# Replacements in an antibody Fv directed at a RelE/ParE family toxin

The target was a type II toxin-antitoxin system RelE/ParE family toxin from an unclassified *Brevundimonas*.

Target sequence: MAKLRVSRAARADMRGLFRQSVEMFGLRQADAYVASLQDTLDLIATYPKSNRERDDTAPPVRVHPHRAHVIVYALNDQGVLVLRI

Starting Fv, numbered sequentially along each chain: VH: EVKLVESGGGLVQPGGSLRLSCATSGFDINDYDMAWVRQPPGKALEWLAFIYVFGKIVTTDYSASVKGRFTISRDNSQSILYLQMNTLRAEDSATYYCARGDSVDDDDVYWGQGTLVTVSA VL: QVLMTQTPLSLPVSLGDQASISCRSSQSLLDYDGNTYLEWYLQKPGQSPKLLIYKVSSRASGVPDRFSGSGSGTDFTLKISRVEAEDLGVYYCFQDTHEPLTFGGGTKLEIK

Co-folded model of the target and the binder:
């Protein structure tokens, strides 16, 4: 399982999604969404190369879908860095 | 109304341990990145560690200078941030600050007054 | 680790002077989101640091407009147009783009 870190921008994205989920669906559903998101991040950390590296970006990134959003991440010698969600 | 108050500093021998506390009020500790920063007497600030949360998920990270020796943690029920410091060295002598980090848009950074840790034989 | 180099280390001024403090990073502080997470703090004697500027040039709440930040990439500047006594202390730049987070070495603003 690769080491996974979350960038400052991605942390802001995740907090925004959590607040939006609480507002729209309540705390219980927001917690469930976050748990689901964590499962997806764990999947990425376990199989970081399962998503192809985009050849149309600089720097190159990989994309994994999650519900109505996508997880944008980079993979390097130090592991996975989540860039955006 | 936002307050952070550090405690638990004091004199400790090299190789010893100390647990710092940061009592928080006026905000929900789960909504922010929380951090420890230190400043040796007469020297520059040094970031040590942060902790952040999304719902029930907790993430921590550390500077290389303290990784493996220090542990950041929190107690949501008491609104307290902790720094467990093990295997203390003379170079760990400093004033230790807790800080509330940024939210999405902002200048929402608050610091406590600090607690002094002195590591001396 | 991103090195943050501040110059000068000490800046003696007379009240009313303009002051200029430089911060240089060993890597670009531009993040993937297009923001540059460079901050300036002031630590007055005996006090905790206080945020002055975030995202290079945005003033924190309550900070007078005589403080201005500028720069991009690796080179950043804090300017104080007319130094007042309350401005004396140590100024730190800080980057939040790259882990681990790092401070500059500090610049002491003091009376001549």
């Amino acid at each position: 399982m690769a080491k996974l870190r979350v960038s400052r921008a991605a942390r802001a994205d995740m907090r925004g999604l959590f607040r939006q989920s609480v507002e729209m669906f309540g705390l219980r559903q927001a917690d469930a969404y976050v748990a689901s998101l964590q499962d997806t991040l764990d999947l990425i950390a376990t199989y970081p190369k399962s998503n192809r590296e985009r050849d149309d970006t600089a720097p190159p990134v990989r994309v994994h879908p999650h519900r109505a959003h996508v997880i944008v991440y980079a993979l390097n010698d130090q592991g996975v860095l989540v860039l955006r969600i | 109304e936002v307050k952070l108050v550090e405690s638990g500093g004091g004199l400790v021998q090299p190789g010893g341990s100390l647990r710092l506390s940061c009592a928080t009020s006026g905000f929900d500790i789960n909504d922010y990145d929380m951090a420890w920063v230190r400043q040796p007497p007469g020297k520059a600030l040094e970031w040590l560690a942060f902790i952040y949360v999304f719902g029930k998920i907790v993430t921590t990270d550390y500077s290389a200078s303290v990784k493996g020796r220090f542990t950041i943690s929190r107690d949501n029920s008491q609104s307290i941030l902790y720094l467990q410091m093990n295997t203390l060295r003379a170079e760990d002598s400093a004033t230790y600050y807790c800080a509330r980090g940024d939210s999405v848009d902002d200048d929402d950074v608050y610091w406590g007054q600090g607690t002094l840790v002195t590591v001396s034989a | 680790q991103v090195l943050m180099t501040q110059t000068p280390l000490s800046l003696p001024v007379s009240l009313g002077d303009q002051a200029s403090i430089s911060c240089r990073s060993s890597q670009s502080l531009l993040d993937y989101d297009g923001n540059t997470y460079l901050e300036w703090y002031l630590q007055k004697p005996g006090q905790s640091p206080k945020l002055l500027i975030y995202k290079v040039s945005s003033r924190a709440s309550g900070v007078p407009d005589r403080f201005s930040g500028s720069g991009s990439g690796t080179d950043f500047t804090l300017k104080i147009s007319r130094v007042e006594a309350e401005d004396l202390g140590v100024y730190y730049c800080f980057q939040d783009t790259h882990e681990p987070l790092t401070f500059g070495g500090g610049t002491k603003l003091e009376i001549k």

All structures and effects on binding were computed predictions, not measurements.

## Candidate 1: heavy Y52R and light D33K

With heavy Y52R and light D33K in the binder, predicted affinity fell, and the starting design remained the running best. Heavy Y52 in CDR-H2 had rested against target R11, and light D33 in CDR-L1 against target A9. The candidate could not be placed reliably, possibly because the arginine-rich site repelled the added positive charge.

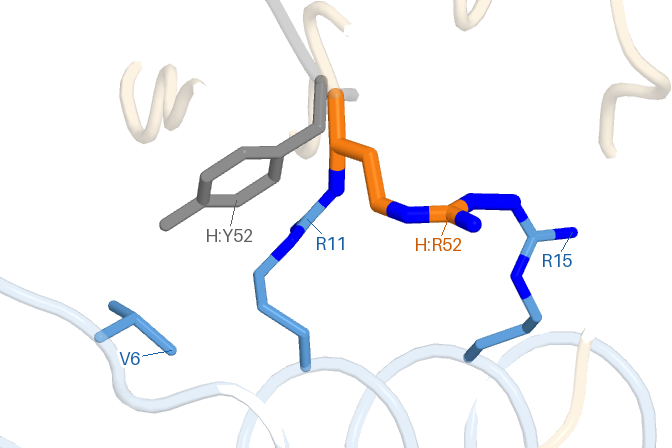
Heavy Y52R near target V6, R11 and R15, with the old side chain gray, the new one orange and target residues blue. Only one of the repeated predictions is pictured each time, with dashes for its possible hydrogen bonds; the text counts only contacts that most of the models share.

## Candidate 2: heavy Y32W and light Y32F

This variant was predicted to engage the target about as strongly as the running best and was not retained. In CDR-H1, tryptophan only grazed target R15, as tyrosine had. The light-chain ring kept target L83 and exchanged P59 for R84, suggesting that its hydroxyl was dispensable.

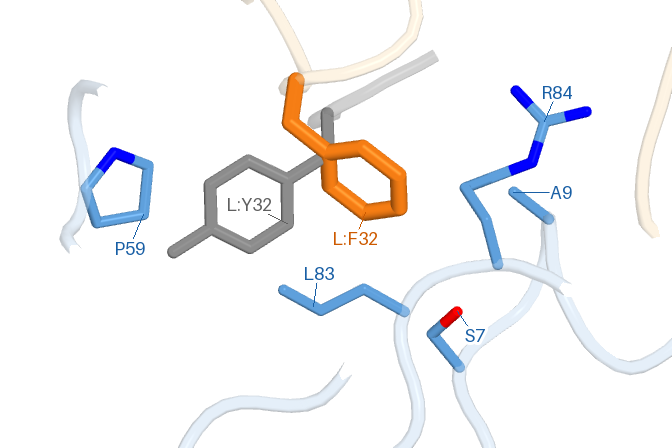
Light Y32F with target S7, A9, P59, L83 and R84.

## Candidate 3: heavy D102Q and light D96I

On replacing heavy D102 with glutamine and light D96 with isoleucine, predicted binding was essentially unaffected, and the running best stood. These CDR-H3 and CDR-L3 aspartates both gave up salt bridges to target R8, which the isoleucine still lay against and the glutamine hardly reached. The binder shifted, and new contacts, including a salt bridge from heavy D105 to target R19, may have compensated.

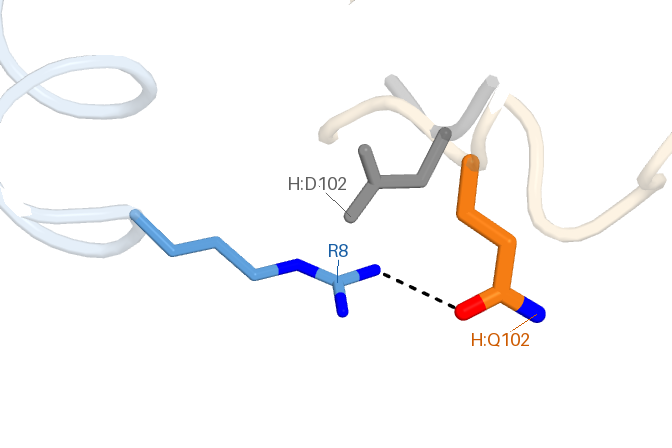
Heavy D102Q beside target R8.

## Candidate 4: heavy Y52F and heavy V104L

Predicted binding with heavy Y52F and V104L improved, making this the running best. Whereas tyrosine had packed against target R11, phenylalanine also met V6, M14 and R15. In CDR-H3, leucine reached target G16 and R19, where valine had made no lasting contact. Both probably extended nonpolar packing along the target helix, although their contributions were not separated.

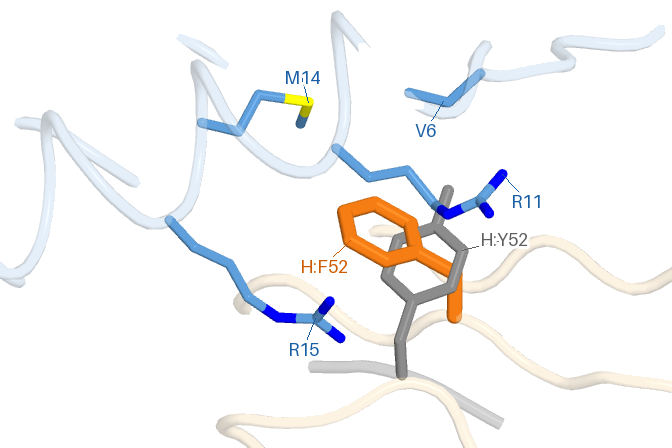
Heavy Y52F with target V6, R11, M14 and R15.

## Candidate 5: heavy V53S

When heavy V53S was introduced, predicted affinity held, and the replacement was not kept. Valine in CDR-H2 had only brushed target R15, whereas serine formed a backbone hydrogen bond with it. Such a bond needs no particular side chain, which may explain the tolerance.

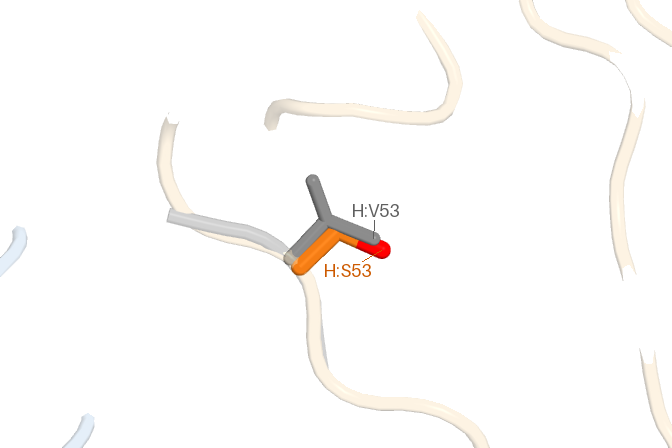
Close-up of heavy V53S, with no target residue near enough to be drawn.

## Candidate 6: light D33E

The light D33E variant bound about as strongly as the running best in the prediction and was set aside. Aspartate had contacted target A9 and R84. The longer glutamate left A9 and formed a salt bridge with R84, an ion pair that apparently offered little net benefit.

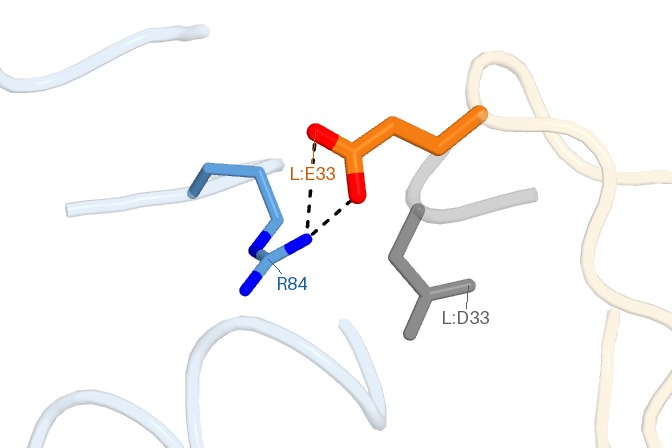
Light D33E beside target R84, with the old binder laid onto the new pose.

## Candidate 7: heavy I57T

With heavy I57T, predicted binding suffered, so isoleucine stayed. In CDR-H2, packing against target Q38 gave way to a hydrogen bond, and elsewhere heavy D106 lost its salt bridge to target R8. The polar contact presumably did not repay those losses.

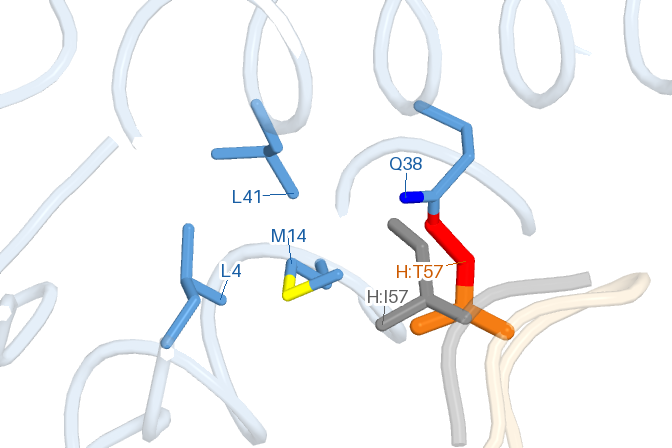
Heavy I57T with target L4, M14, Q38 and L41.

## Candidate 8: heavy S103V

Computed binding with heavy S103V improved, and this became the running best. Serine in CDR-H3 had made no persistent contact. Valine settled against target R8, R11, A12 and R15 and formed a backbone hydrogen bond with R8, while the heavy N30 backbone bonded to R15. A compact hydrophobic group seemed to suit the space between alanine and the aliphatic arginine stems, outweighing losses that included the salt bridge from heavy D102 to target R8.

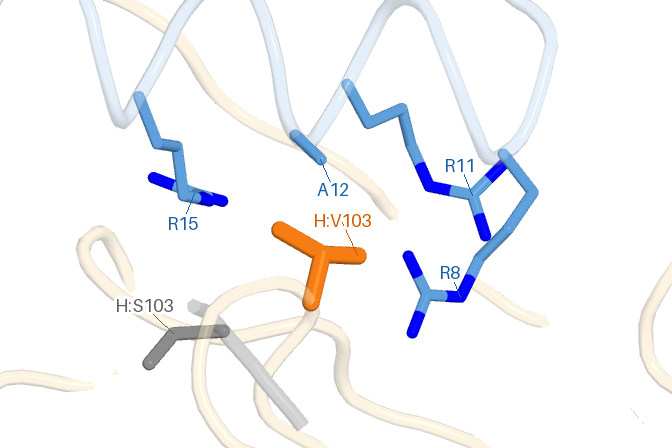
Heavy S103V among target R8, R11, A12 and R15.

## Candidate 9: heavy V103H

Putting heavy V103H into the binder lowered predicted affinity, and valine was retained. Histidine lost the contacts with target R8, R11, A12 and R15 and only skimmed R19. Heavy N30 also lost its bond to target R15. The imidazole was probably too large or polar for the space.

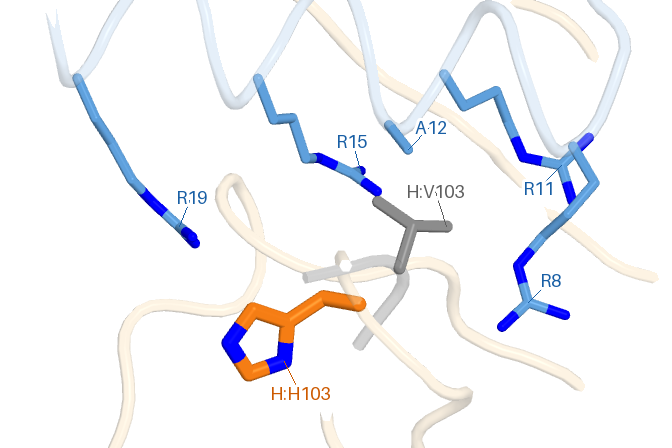
Heavy V103H with target R8, R11, A12, R15 and R19.

## Candidate 10: heavy V103N and heavy L104V

This variant was predicted to engage the target less strongly than the running best and was dropped. Like serine, asparagine at heavy 103 found no stable contact, consistent with a preference for nonpolar packing. Shortening heavy 104 kept target R15 but exchanged A12 and G16 for R19, so either replacement could have contributed.

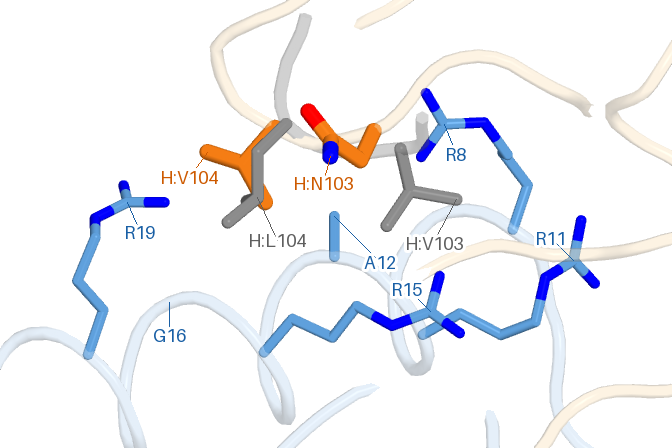
Heavy L104V and V103N with target R8, R11, A12, R15, G16 and R19.

## Candidate 11: heavy L104F and heavy D106H

For heavy L104F with D106H, modelled binding suffered, and neither was kept. Phenylalanine lay against target G16 and R19, giving up leucine's contacts with A12 and R15. Histidine, also in CDR-H3, reduced the salt bridge with target R8 to a hydrogen bond. Poorer fit, lost charge pairing or both may have been responsible.

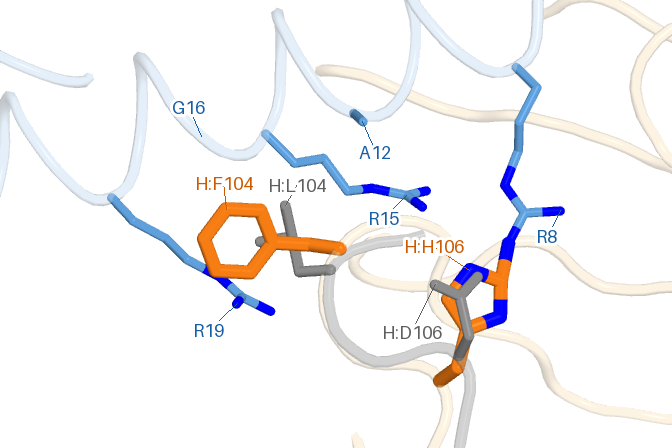
Heavy L104F and D106H with target R8, A12, R15, G16 and R19.

## Candidate 12: heavy F52D and light Y37L

Predicted binding with heavy F52D and light Y37L worsened sharply, leaving the running best unchanged. Heavy F52 had covered target R11, M14 and R15, and light Y37 in CDR-L1 had supported target R8. With both rings removed, no dependable pose emerged to explain the result, but an added carboxylate evidently did not rescue the pair.

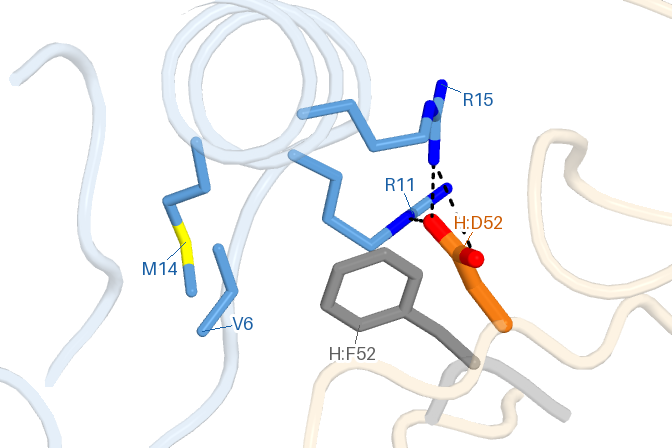
Heavy F52D with target V6, R11, M14 and R15.

## Candidate 13: light D33A and light E99Q

When light D33A and E99Q were introduced, predicted affinity rose, and both entered the running best. Alanine touched target R84, whereas aspartate had touched A9. In CDR-L3, glutamine traded salt bridges with target R5 and R11 for a hydrogen bond to the V6 backbone. Heavy F52 regained target V6 and heavy F54 gained R15, although heavy D33 lost its salt bridge to R15. Better packing and fewer charges to desolvate may have helped, but neither replacement was tested alone.

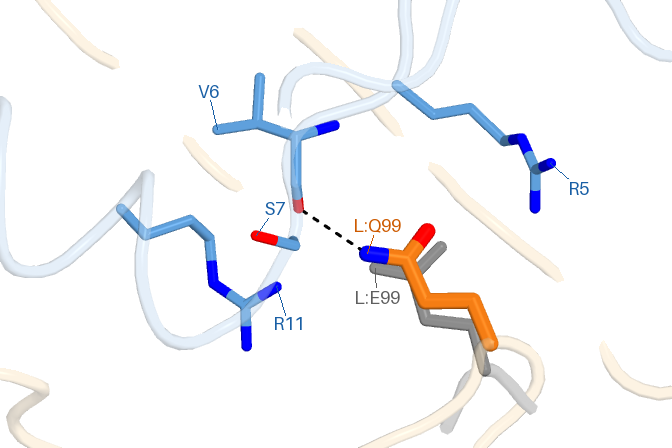
Light E99Q with target R5, V6, S7 and R11.

## Candidate 14: heavy F50L and heavy F54K

This variant was predicted to engage the target far less strongly than the running best and was discarded. In CDR-H2, heavy F50 had leaned on target R11, while heavy F54 had filled a largely hydrophobic patch of target M14, R15, F18, V34 and L37. Neither new residue held a contact, suggesting that one or both rings anchored the loop.

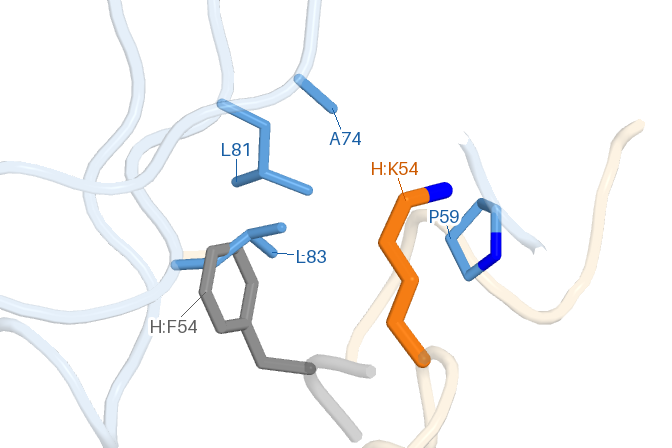
Heavy F54K with target P59, A74, L81 and L83, the old binder laid onto the new pose.

## Candidate 15: heavy F54S and heavy L104F

With heavy F54S and L104F, predicted binding suffered greatly, and neither was carried forward. Serine retained only target M14, hydrogen-bonding to its backbone, and the binder shifted. Phenylalanine at heavy 104 kept target A12, R15 and R19 but lost G16. Vacating the hydrophobic patch seemed the likelier cause, though it was not isolated.

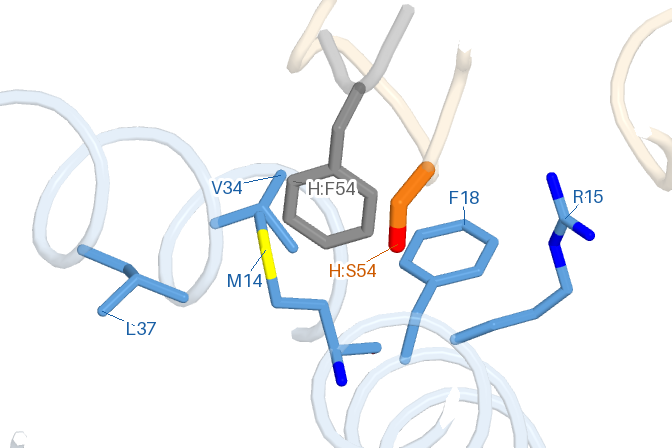
Heavy F54S with target M14, R15, F18, V34 and L37.

## Final design and the target's preferences

Candidate 13 was the overall best, carrying heavy Y52F, S103V and V104L with light D33A and E99Q. Its interface was modelled with confidence, and its predicted binding far exceeded that of the starting design.

Final sequence: VH: EVKLVESGGGLVQPGGSLRLSCATSGFDINDYDMAWVRQPPGKALEWLAFIFVFGKIVTTDYSASVKGRFTISRDNSQSILYLQMNTLRAEDSATYYCARGDVLDDDDVYWGQGTLVTVSA VL: QVLMTQTPLSLPVSLGDQASISCRSSQSLLDYAGNTYLEWYLQKPGQSPKLLIYKVSSRASGVPDRFSGSGSGTDFTLKISRVEAEDLGVYYCFQDTHQPLTFGGGTKLEIK

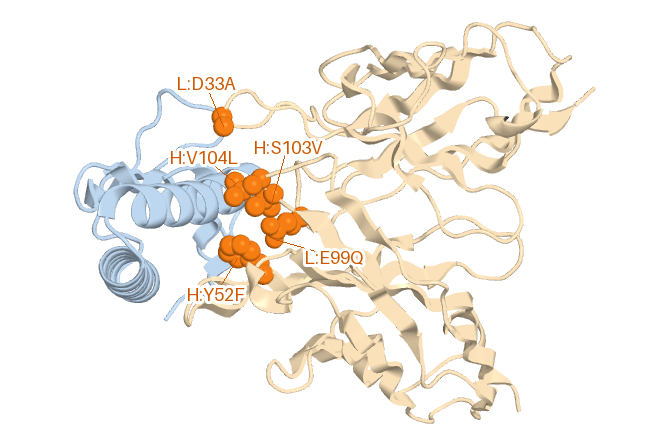
The final complex, with the target pale blue, the binder pale orange and side chains differing from the start as orange spheres.

The predictions favored nonpolar packing along the target helix bearing R8, R11 and R15. The clearest single gain came from a small hydrophobic valine at heavy 103, and isoleucine outperformed threonine at heavy 57 against target Q38. Paired replacements pointed to phenylalanine at heavy 52 and 54, over target M14 and its neighbors, and leucine at heavy 104. Heavy F50 and light Y37 supplied further aromatic contacts.

Heavy D33, heavy D106 and light D96 paired with target R8 or R11 in the final model, yet more acidity was not consistently rewarded, and neutral residues at light 33 and 99 were favored together. The predictions disfavored polar residues at heavy 103, as well as combinations that put charge at heavy 52, stripped the ring from heavy 54, or placed valine or phenylalanine at heavy 104.